# Study guide: a nanobody against a helix-turn-helix domain

The target is a helix-turn-helix domain-containing protein from Paenibacillus, and the binder is a nanobody. Every structure and every outcome below comes from a computer model; nothing has been measured in an assay.

Target sequence: MNGTEFGAYLKQLRKRKGLTMMDVKDLCGISTPYMSQLETGYKGVLPSPEILRKLSAALGVTHIGMMIKAGHVTEDEVLTMRREHGIYD

Starting nanobody: QVQLQESGGGLVAAGGSLRLSCAASGNISSIFVMGWYRQAPGKERELVASITIFDITKYADSVKGRFTISRDNAKNTVYLAMASLKPEDTAVYYCAALLMGRGRGRLTRPSEYNYWGQGTQVTVSS

The two are predicted to dock like this:
């Protein structure tokens, strides 16, 4: 996903849970200005894996699922890793 | 199945201090948030303070600057340090835990929490 598409995905997740940006801050420490920048795709900077761990916990999705959406890894890369290493989920 | 055990409640004079403890045991690896609620007679249970696995804290406005929540991960214990106590702080204080992936994550709503302790009485005399 590009930054604007990823931001819309984050907003959809937050809205689906009925959470405000302040609720997200209370759960994982992401400031409301930064959350707004992420949701609008401002700056276009890809959030780090650590930021995505916080967001995924707060928004109720898996960390690896959010890493795929953000473009840190591809779905094919994850499937290959699981097949070769026998990793359980 | 998580068990929560509070301790440290009691009677204290106005302006005094008290420290509550909540020890968690059982299947504790899935705990996302731990917190303290209180309930005074005739009132609804209200959030006092919460702390997440990311060490993010939240306080009720009425206790900000007077109460501090902290966590000792080695002991799976959460503390509430209460200072400058007032008679209106008199209540039963409950420890609560929210599991990862459960509820919507609205920390001020008691129905979001999966496990509760039995409560400890704090009485602040004037």
């Amino acid at each position: 996903m590009n930054g604007t598409e990823f931001g819309a995905y984050l907003k959809q997740l937050r809205k689906r849970k009925g959470l405000t940006m302040m609720d997200v801050k209370d759960l994982c420490g992401i400031s409301t200005p930064y959350m707004s920048q992420l949701e609008t795709g401002y700056k276009g900077v890809l959030p780090s894996p650590e930021i995505l761990r916080k967001l995924s916990a707060a928004l109720g999705v898996t960390h690896i699922g959010m890493m795929i959406k953000a473009g840190h890894v591809t779905e094919d890369e994850v499937l290959t890793m699981r097949r070769e290493h026998g990793i359980y989920d | 199945q998580v068990q929560l055990q509070e301790s440290g409640g009691g009677l204290v004079a106005a302006g005094g201090s008290l420290r509550l403890s909540c020890a968690a045991s059982g299947n504790i690896s899935s705990i996302f948030v731990m917190g303290w609620y209180r309930q005074a007679p005739g009132k609804e249970r209200e959030l006092v303070a919460s702390i997440t696995i990311f060490d993010i804290t939240k306080y009720a406005d009425s206790v900000k600057g007077r109460f501090t929540i902290s966590r000792d991960n080695a002991k799976n214990t959460v503390y509430l340090a209460m200072a400058s106590l007032k008679p209106e702080d008199t209540a039963v204080y409950y420890c609560a835990a929210l599991l990862m992936g459960r509820g919507r994550g609205r920390l001020t709503r008691p129905s979001e929490y999966n496990y509760w302790g039995q409560g400890t009485q704090v009485t602040v005399s004037s």

## The site and the starting contacts

Residues are numbered sequentially along each chain shown, not by an antibody scheme. The target's surface here is mixed. Helical residues L27, C28, A57 and A58 offer small or greasy contacts, D26 brings negative charge, and K17, R53 and K54 bring positive charge. G18 and G29 lie in loops.

In the starting model, the binder's F32 (CDR1) rests against L27, A57 and A58. In CDR2, T52 bonds to the backbone of L27, F54 covers C28, R53, K54 and A57, I56 lies along D26, C28 and G29, and K58 forms a salt bridge with D26. In CDR3, R104 and R106 reach backbone groups around R16, K17 and G18, while L107 sits against D26 and L27.

Each round tests one or two changes on the current lead, which at first is the starting design. Try to guess each outcome before reading on.

## The L27 patch and the K17–G18 turn

Round 1 combines F32I in CDR1 with G105S in CDR3. F32 covers L27, A57 and A58; G105 only grazes L19 and L27. Can a branched aliphatic side chain replace the ring while a small polar one joins CDR3?

Prediction: the pair is inferior by the score, so the starting design remains the current lead. The model finds no reliable placement for either new residue. Losing the aromatic ring may matter, but the round cannot separate the two changes.

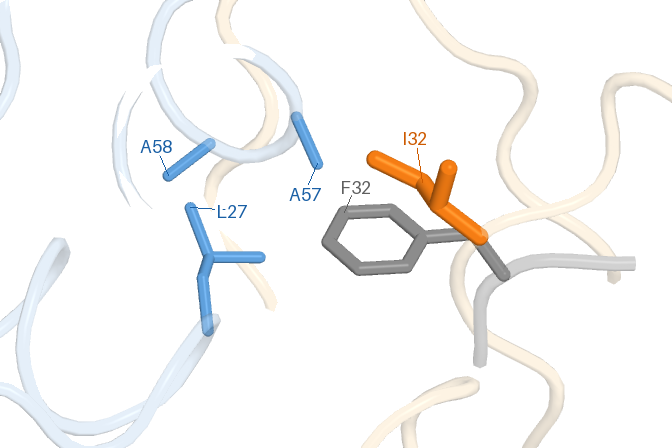
Close-up of F32I, with the old side chain gray, the new one orange and target residues L27, A57 and A58 blue. Each close-up shows one of several predicted models, with close polar atoms joined by dashes; the discussion ignores those that don't recur across predictions.

Round 2 makes R106S in CDR3. The arginine's side chain bonds to the backbone of G18. What happens when a short, neutral serine takes its place?

Prediction: predicted affinity is higher, and R106S enters the current lead. S106 has only slight contact with D23. Elsewhere, R104 loses its bonds to the backbones of R16 and K17, while G103 gains a bond to K17 through its own backbone. These contacts do not clearly explain the gain.

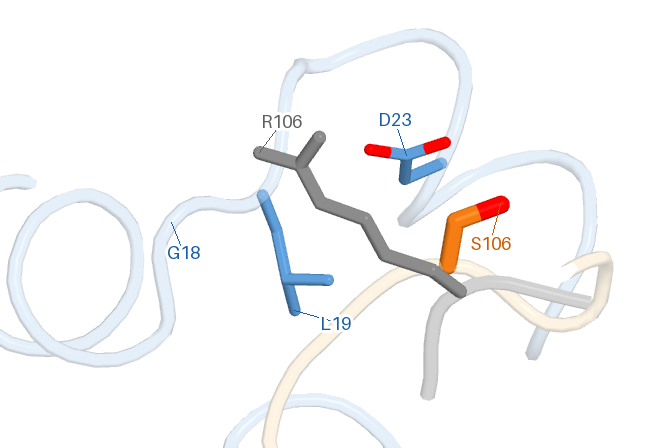
Close-up of R106S beside target residues G18, L19 and D23.

Round 3 pairs I56H in CDR2 with G103Y in CDR3. I56 lies against D26, C28 and G29, and G103 makes the backbone bond to K17. Can both positions take larger, aromatic side chains?

Prediction: the modelled interaction gets much weaker, and the lead is unchanged. Neither residue has a dependable modelled position. Bulk at a glycine and polarity at a greasy position are both plausible causes, and neither is isolated.

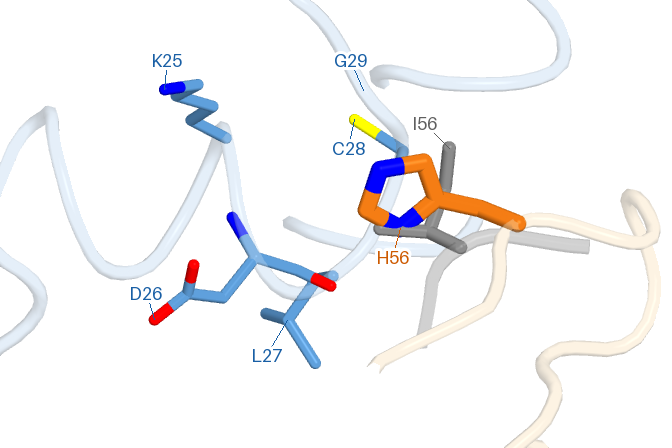
Close-up of I56H beside target residues K25, D26, L27, C28 and G29.

## CDR2 across C28, K54 and A57

Round 4 makes F54G. The phenylalanine spreads over C28, R53, K54 and A57. How much depends on that side chain?

Prediction: the variant is inferior by the score, and F54 stays. No trustworthy placement emerges for G54. Glycine has no side chain to cover this surface, which probably accounts for the loss.

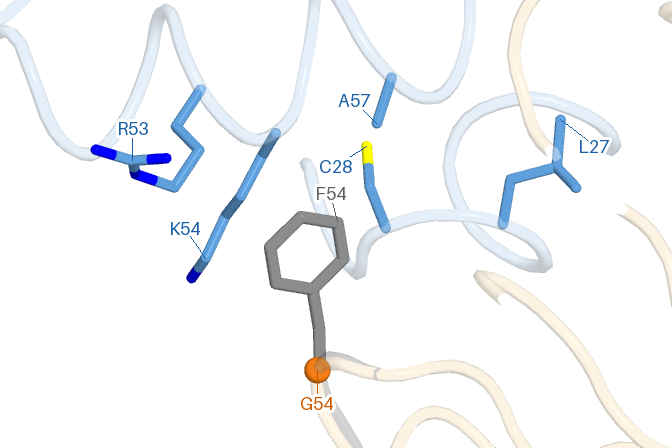
Close-up of F54G, laid onto the earlier design's pose, beside target residues L27, C28, R53, K54 and A57.

Round 5 makes I56L. I56 touches D26, C28 and G29, and leucine is equally greasy but differently branched. Is this swap neutral?

Prediction: predicted affinity is essentially level, so the current lead is kept. The pose, however, is different: L56 now meets M81, H85 and I87, away from the original site. The level result therefore says little about how leucine suits the original pocket.

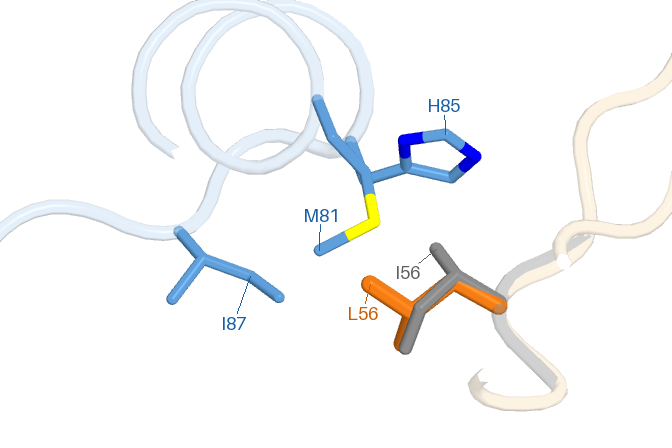
Close-up of I56L, with the old binder laid onto the new pose, beside target residues M81, H85 and I87.

Round 6 returns to position 54 with F54L. The ring still covers C28, R53, K54 and A57. Will another greasy side chain do the same job?

Prediction: the modelled interaction becomes far weaker, and the change is dropped. L54 has no pose the model trusts. Greasiness alone seems insufficient here; the flat aromatic ring is probably part of what suits this surface.

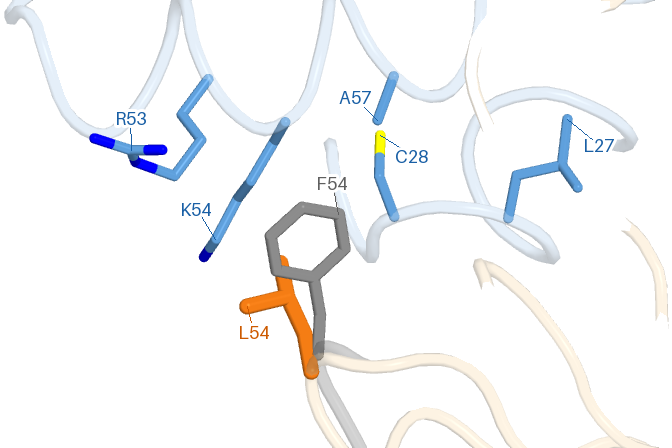
Close-up of F54L, laid onto the earlier design's pose, beside target residues L27, C28, R53, K54 and A57.

## The charged edges at D26 and K17

Round 7 joins K58T in CDR2 to L107F in CDR3. K58 holds a salt bridge with D26, and L107 sits against D26 and L27. Can the interface give up that charge and take a bulkier ring nearby?

Prediction: by the score, the pair is far inferior, and the lead stands. Neither replacement is placed with confidence. Threonine cannot form the salt bridge, a likely cost, but the larger F107 may contribute too.

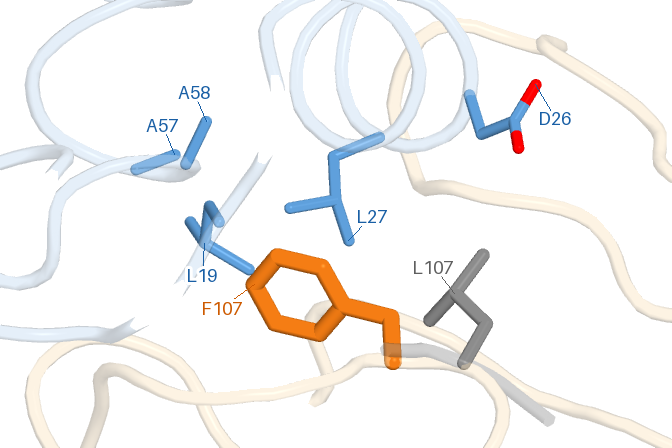
Close-up of L107F, laid onto the earlier design's pose, beside target residues L19, D26, L27, A57 and A58.

Round 8 makes R104D in CDR3. In the current lead, R104 has only light contact with K17. Does an acid facing a lysine improve matters?

Prediction: predicted affinity is much lower, and R104 remains. The model gives D104 no firm position. Opposite charges might be expected to help, so simple charge matching does not account for this result, nor do the few contacts lost.

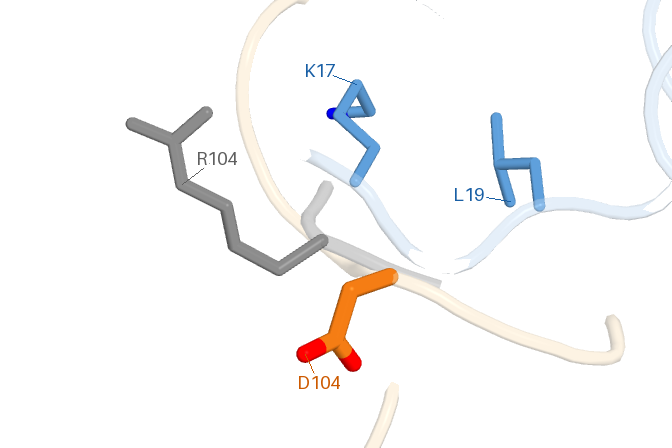
Close-up of R104D beside target residues K17 and L19.

## CDR1 and CDR2 around A57

Round 9 makes F32D. F32 sits against L27, A57 and A58. Could a small acid occupy this place?

Prediction: the modelled interaction weakens greatly, and the lead does not move. D32 has no convincing placement. A charged side chain is a poor match for a greasy patch, which is the likely reason.

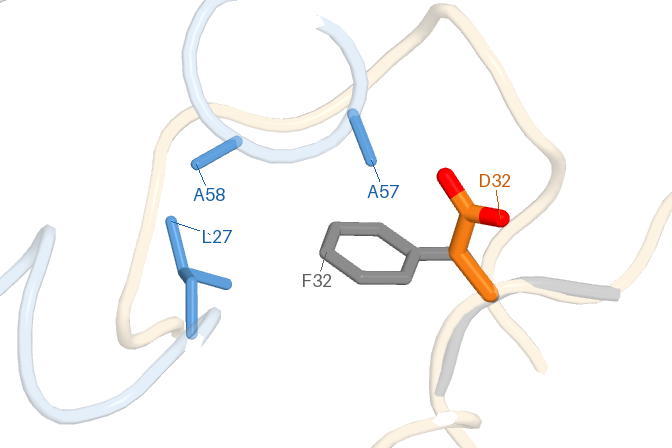
Close-up of F32D, laid onto the earlier design's pose, beside target residues L27, A57 and A58.

Round 10 combines F54A with G103R. F54 covers C28, R53, K54 and A57, while G103 bonds to K17 through its backbone. Can a small residue in CDR2 be offset by a long, charged one in CDR3?

Prediction: the pair is far inferior by the score and is not carried forward. Neither residue settles into a reliable pose. Alanine is too small to replace the ring's coverage, and arginine puts positive charge near K17; either could be responsible.

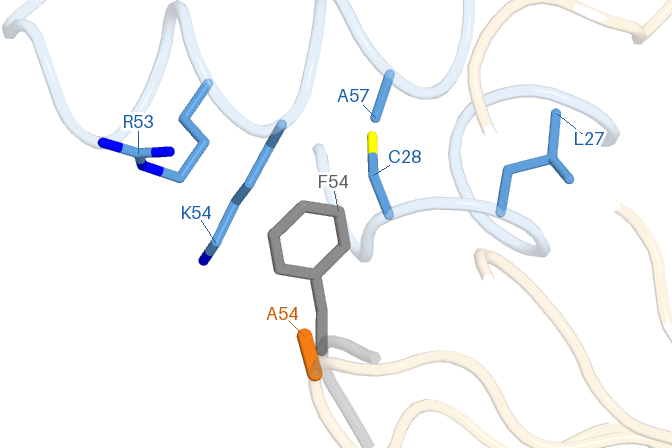
Close-up of F54A, laid onto the earlier design's pose, beside target residues L27, C28, R53, K54 and A57.

Round 11 makes I56P. I56 still lies along D26, C28 and G29. Does a rigid proline fit there?

Prediction: there is no real difference in predicted affinity, and I56 is retained. As with leucine, the pose is different, with P56 against M81, H85 and Y88. The result leaves proline's fit at the original site unanswered.

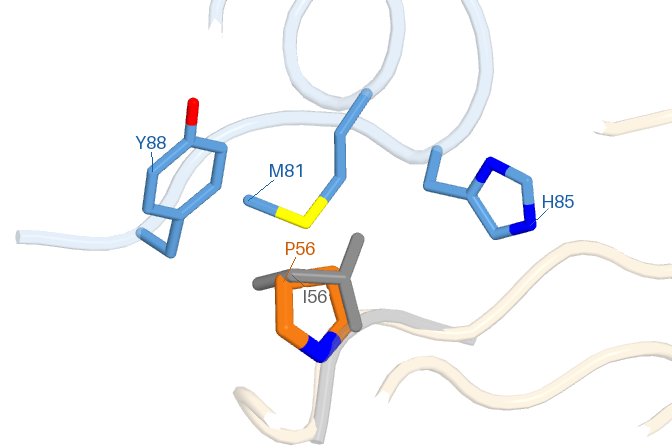
Close-up of I56P, with the old binder laid onto the new pose, beside target residues M81, H85 and Y88.

Round 12 makes F32Y, which keeps the ring and adds a hydroxyl. F32 touches L27, A57 and A58. Is the extra polar group useful?

Prediction: predicted affinity is lower, and phenylalanine stays. Y32 does bond to the backbone of L27, but it no longer touches A58. T52 loses its own bond to L27, F54 loses C28, and I56 loses D26. The new bond apparently does not repay these losses.

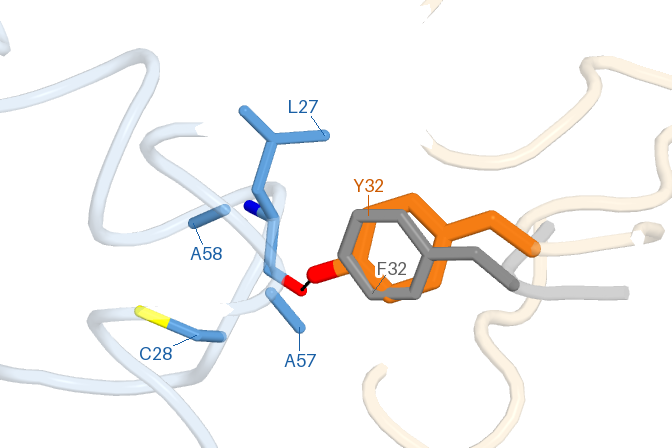
Close-up of F32Y beside target residues L27, C28, A57 and A58.

## CDR2 and CDR3 side by side

Round 13 pairs I56V with R104N. I56 covers D26, C28 and G29, and R104 lightly touches K17. What follows from trimming one side chain and neutralizing the other?

Prediction: the pair is superior by the score, and both changes join the current lead. V56 keeps all three of the old contacts, while N104 lightly meets K17 and L19. Less positive charge near K17 may help, but the round does not show which change matters.

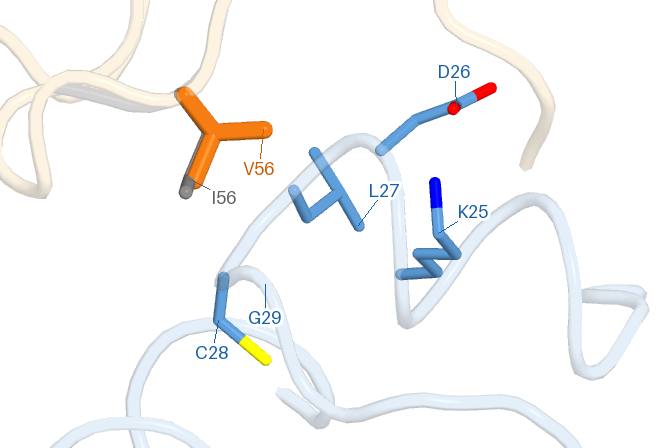
Close-up of I56V beside target residues K25, D26, L27, C28 and G29.

Round 14 brings F54L together with G105Y. In the current lead, F54 covers C28, K54 and A57, and G105 just brushes L19. Can a new ring in CDR3 make up for the one removed from CDR2?

Prediction: the modelled interaction is far weaker, so neither change is kept. Both new residues lack a confident position. F54L also fares badly alone on an earlier lead, which makes loss of the ring a likely contributor; G105Y's share is unknown.

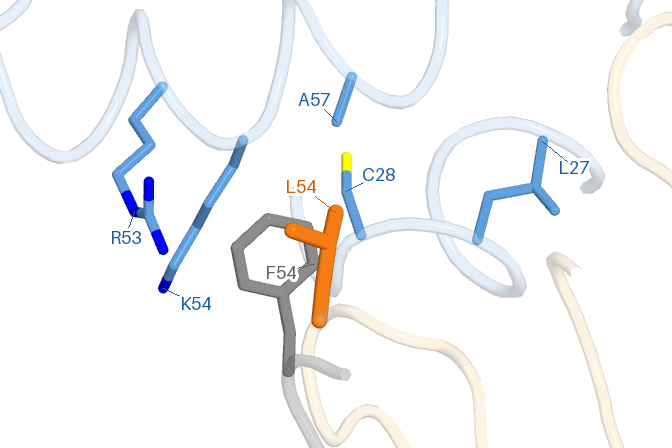
Close-up of F54L beside target residues L27, C28, R53, K54 and A57.

Round 15 joins F54Q to R109L in CDR3. F54 has the same contacts as in the previous round, and R109 has no steady contact with the target. Can a polar side chain cover this surface?

Prediction: predicted affinity falls sharply, and the lead is unchanged. No dependable pose appears for either residue. Glutamine lacks the greasy ring, a probable handicap, although R109L is not tested separately.

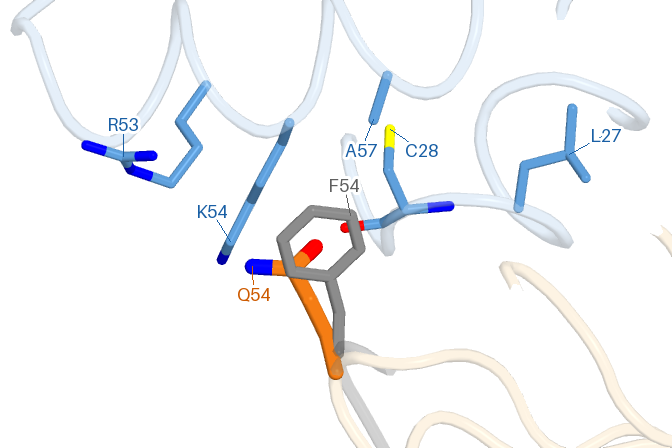
Close-up of F54Q, laid onto the earlier design's pose, beside target residues L27, C28, R53, K54 and A57.

Round 16 makes two neighboring CDR1 changes, F32Y and V33R. F32 covers L27, A57 and A58, while V33 makes slight contact with L27. Will this patch accept more polarity and charge?

Prediction: the pair is far inferior by the score, and CDR1 stays as it is. The model cannot place either residue reliably. Charge beside greasy L27 is a plausible problem, but the separate effect of V33R is not isolated.

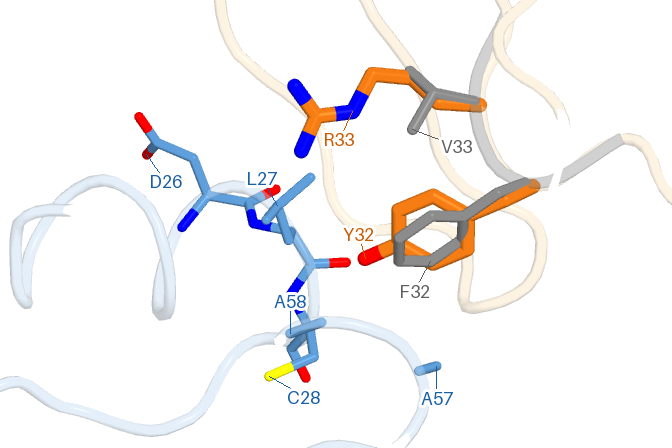
Close-up of F32Y and V33R, laid onto the earlier design's pose, beside target residues D26, L27, C28, A57 and A58.

## CDR3 over K17, G18 and L19

Round 17 makes S106R, restoring the starting residue in a changed setting. S106 lightly touches L19 and D23. Does arginine suit this position now?

Prediction: the modelled interaction gets stronger, and S106R enters the current lead. R106 bonds to the backbone of G18 and lies against L19. Perhaps a positive charge is easier to accommodate near K17 now that position 104 is neutral, though V56 is also new since round 2.

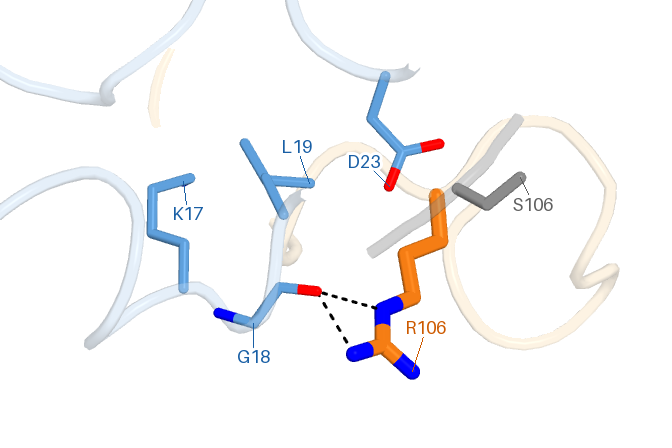
Close-up of S106R beside target residues K17, G18, L19 and D23.

Round 18 makes G103D. G103 bonds to K17 through its backbone. Could an acid add a favorable charge here?

Prediction: predicted affinity is much lower, and G103 stays. D103 has only slight contact with K17. The backbones of R102 and N104 now bond to K17, but N104's side chain no longer lies against it. Adding a side chain at this glycine may disturb the local fit.

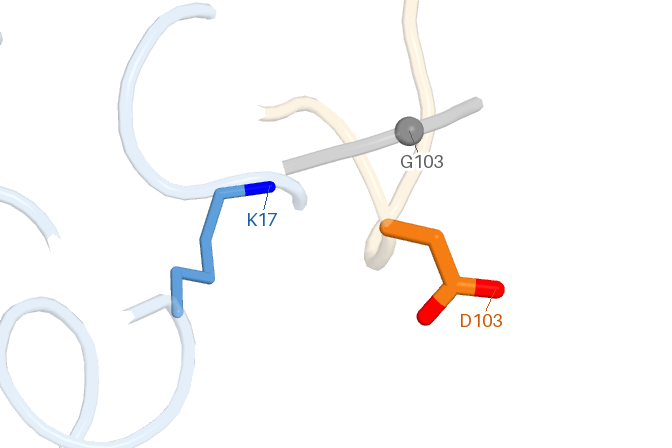
Close-up of G103D beside target residue K17.

## The resulting interface

The overall best is the lead formed in round 17. It differs from the start by I56V and R104N, and it is far superior by the score. Its modelled interface carries moderate confidence.

Final nanobody: QVQLQESGGGLVAAGGSLRLSCAASGNISSIFVMGWYRQAPGKERELVASITIFDVTKYADSVKGRFTISRDNAKNTVYLAMASLKPEDTAVYYCAALLMGRGNGRLTRPSEYNYWGQGTQVTVSS

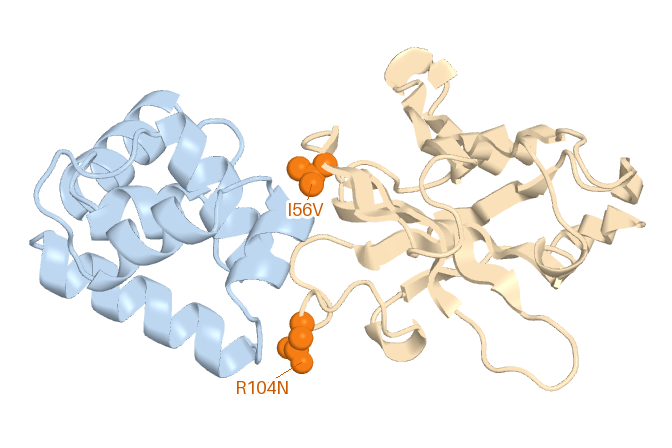
The whole final complex, with the target pale blue, the binder pale orange and the side chains that differ from the start shown as orange spheres.

## What this target wants from a binder

The predictions favor an aromatic, greasy anchor at binder positions 32 and 54. F32 suits L27, A57 and A58; tyrosine and aspartate each do worse alone, and isoleucine is tested only in a losing pair. F54 suits C28, R53, K54 and A57; glycine and leucine each fail alone, while alanine and glutamine appear only in losing pairs.

Position 56 favors a compact, greasy side chain near D26 and C28. Valine is in the best design, but its benefit is not separated from that of N104. Leucine and proline score level only in a different pose.

At the D26 edge, keeping K58 for its salt bridge and L107 for its greasy contact is sensible, although they are tested only together. T52's bond to L27 is also worth preserving, though that position is never changed.

Near K17, the predictions favor glycine at 103 and, less certainly, neutral asparagine at 104. Aspartate does badly at either position, so an acid is not an automatic answer to a lysine. R106 can bond to G18 and touch L19, but its value depends on its surroundings: serine is preferred in one setting and arginine in another.

The choices to avoid are charge in the L27 patch, loss of the ring at 54 and added side chains at 103. Whether the final design really binds remains unknown.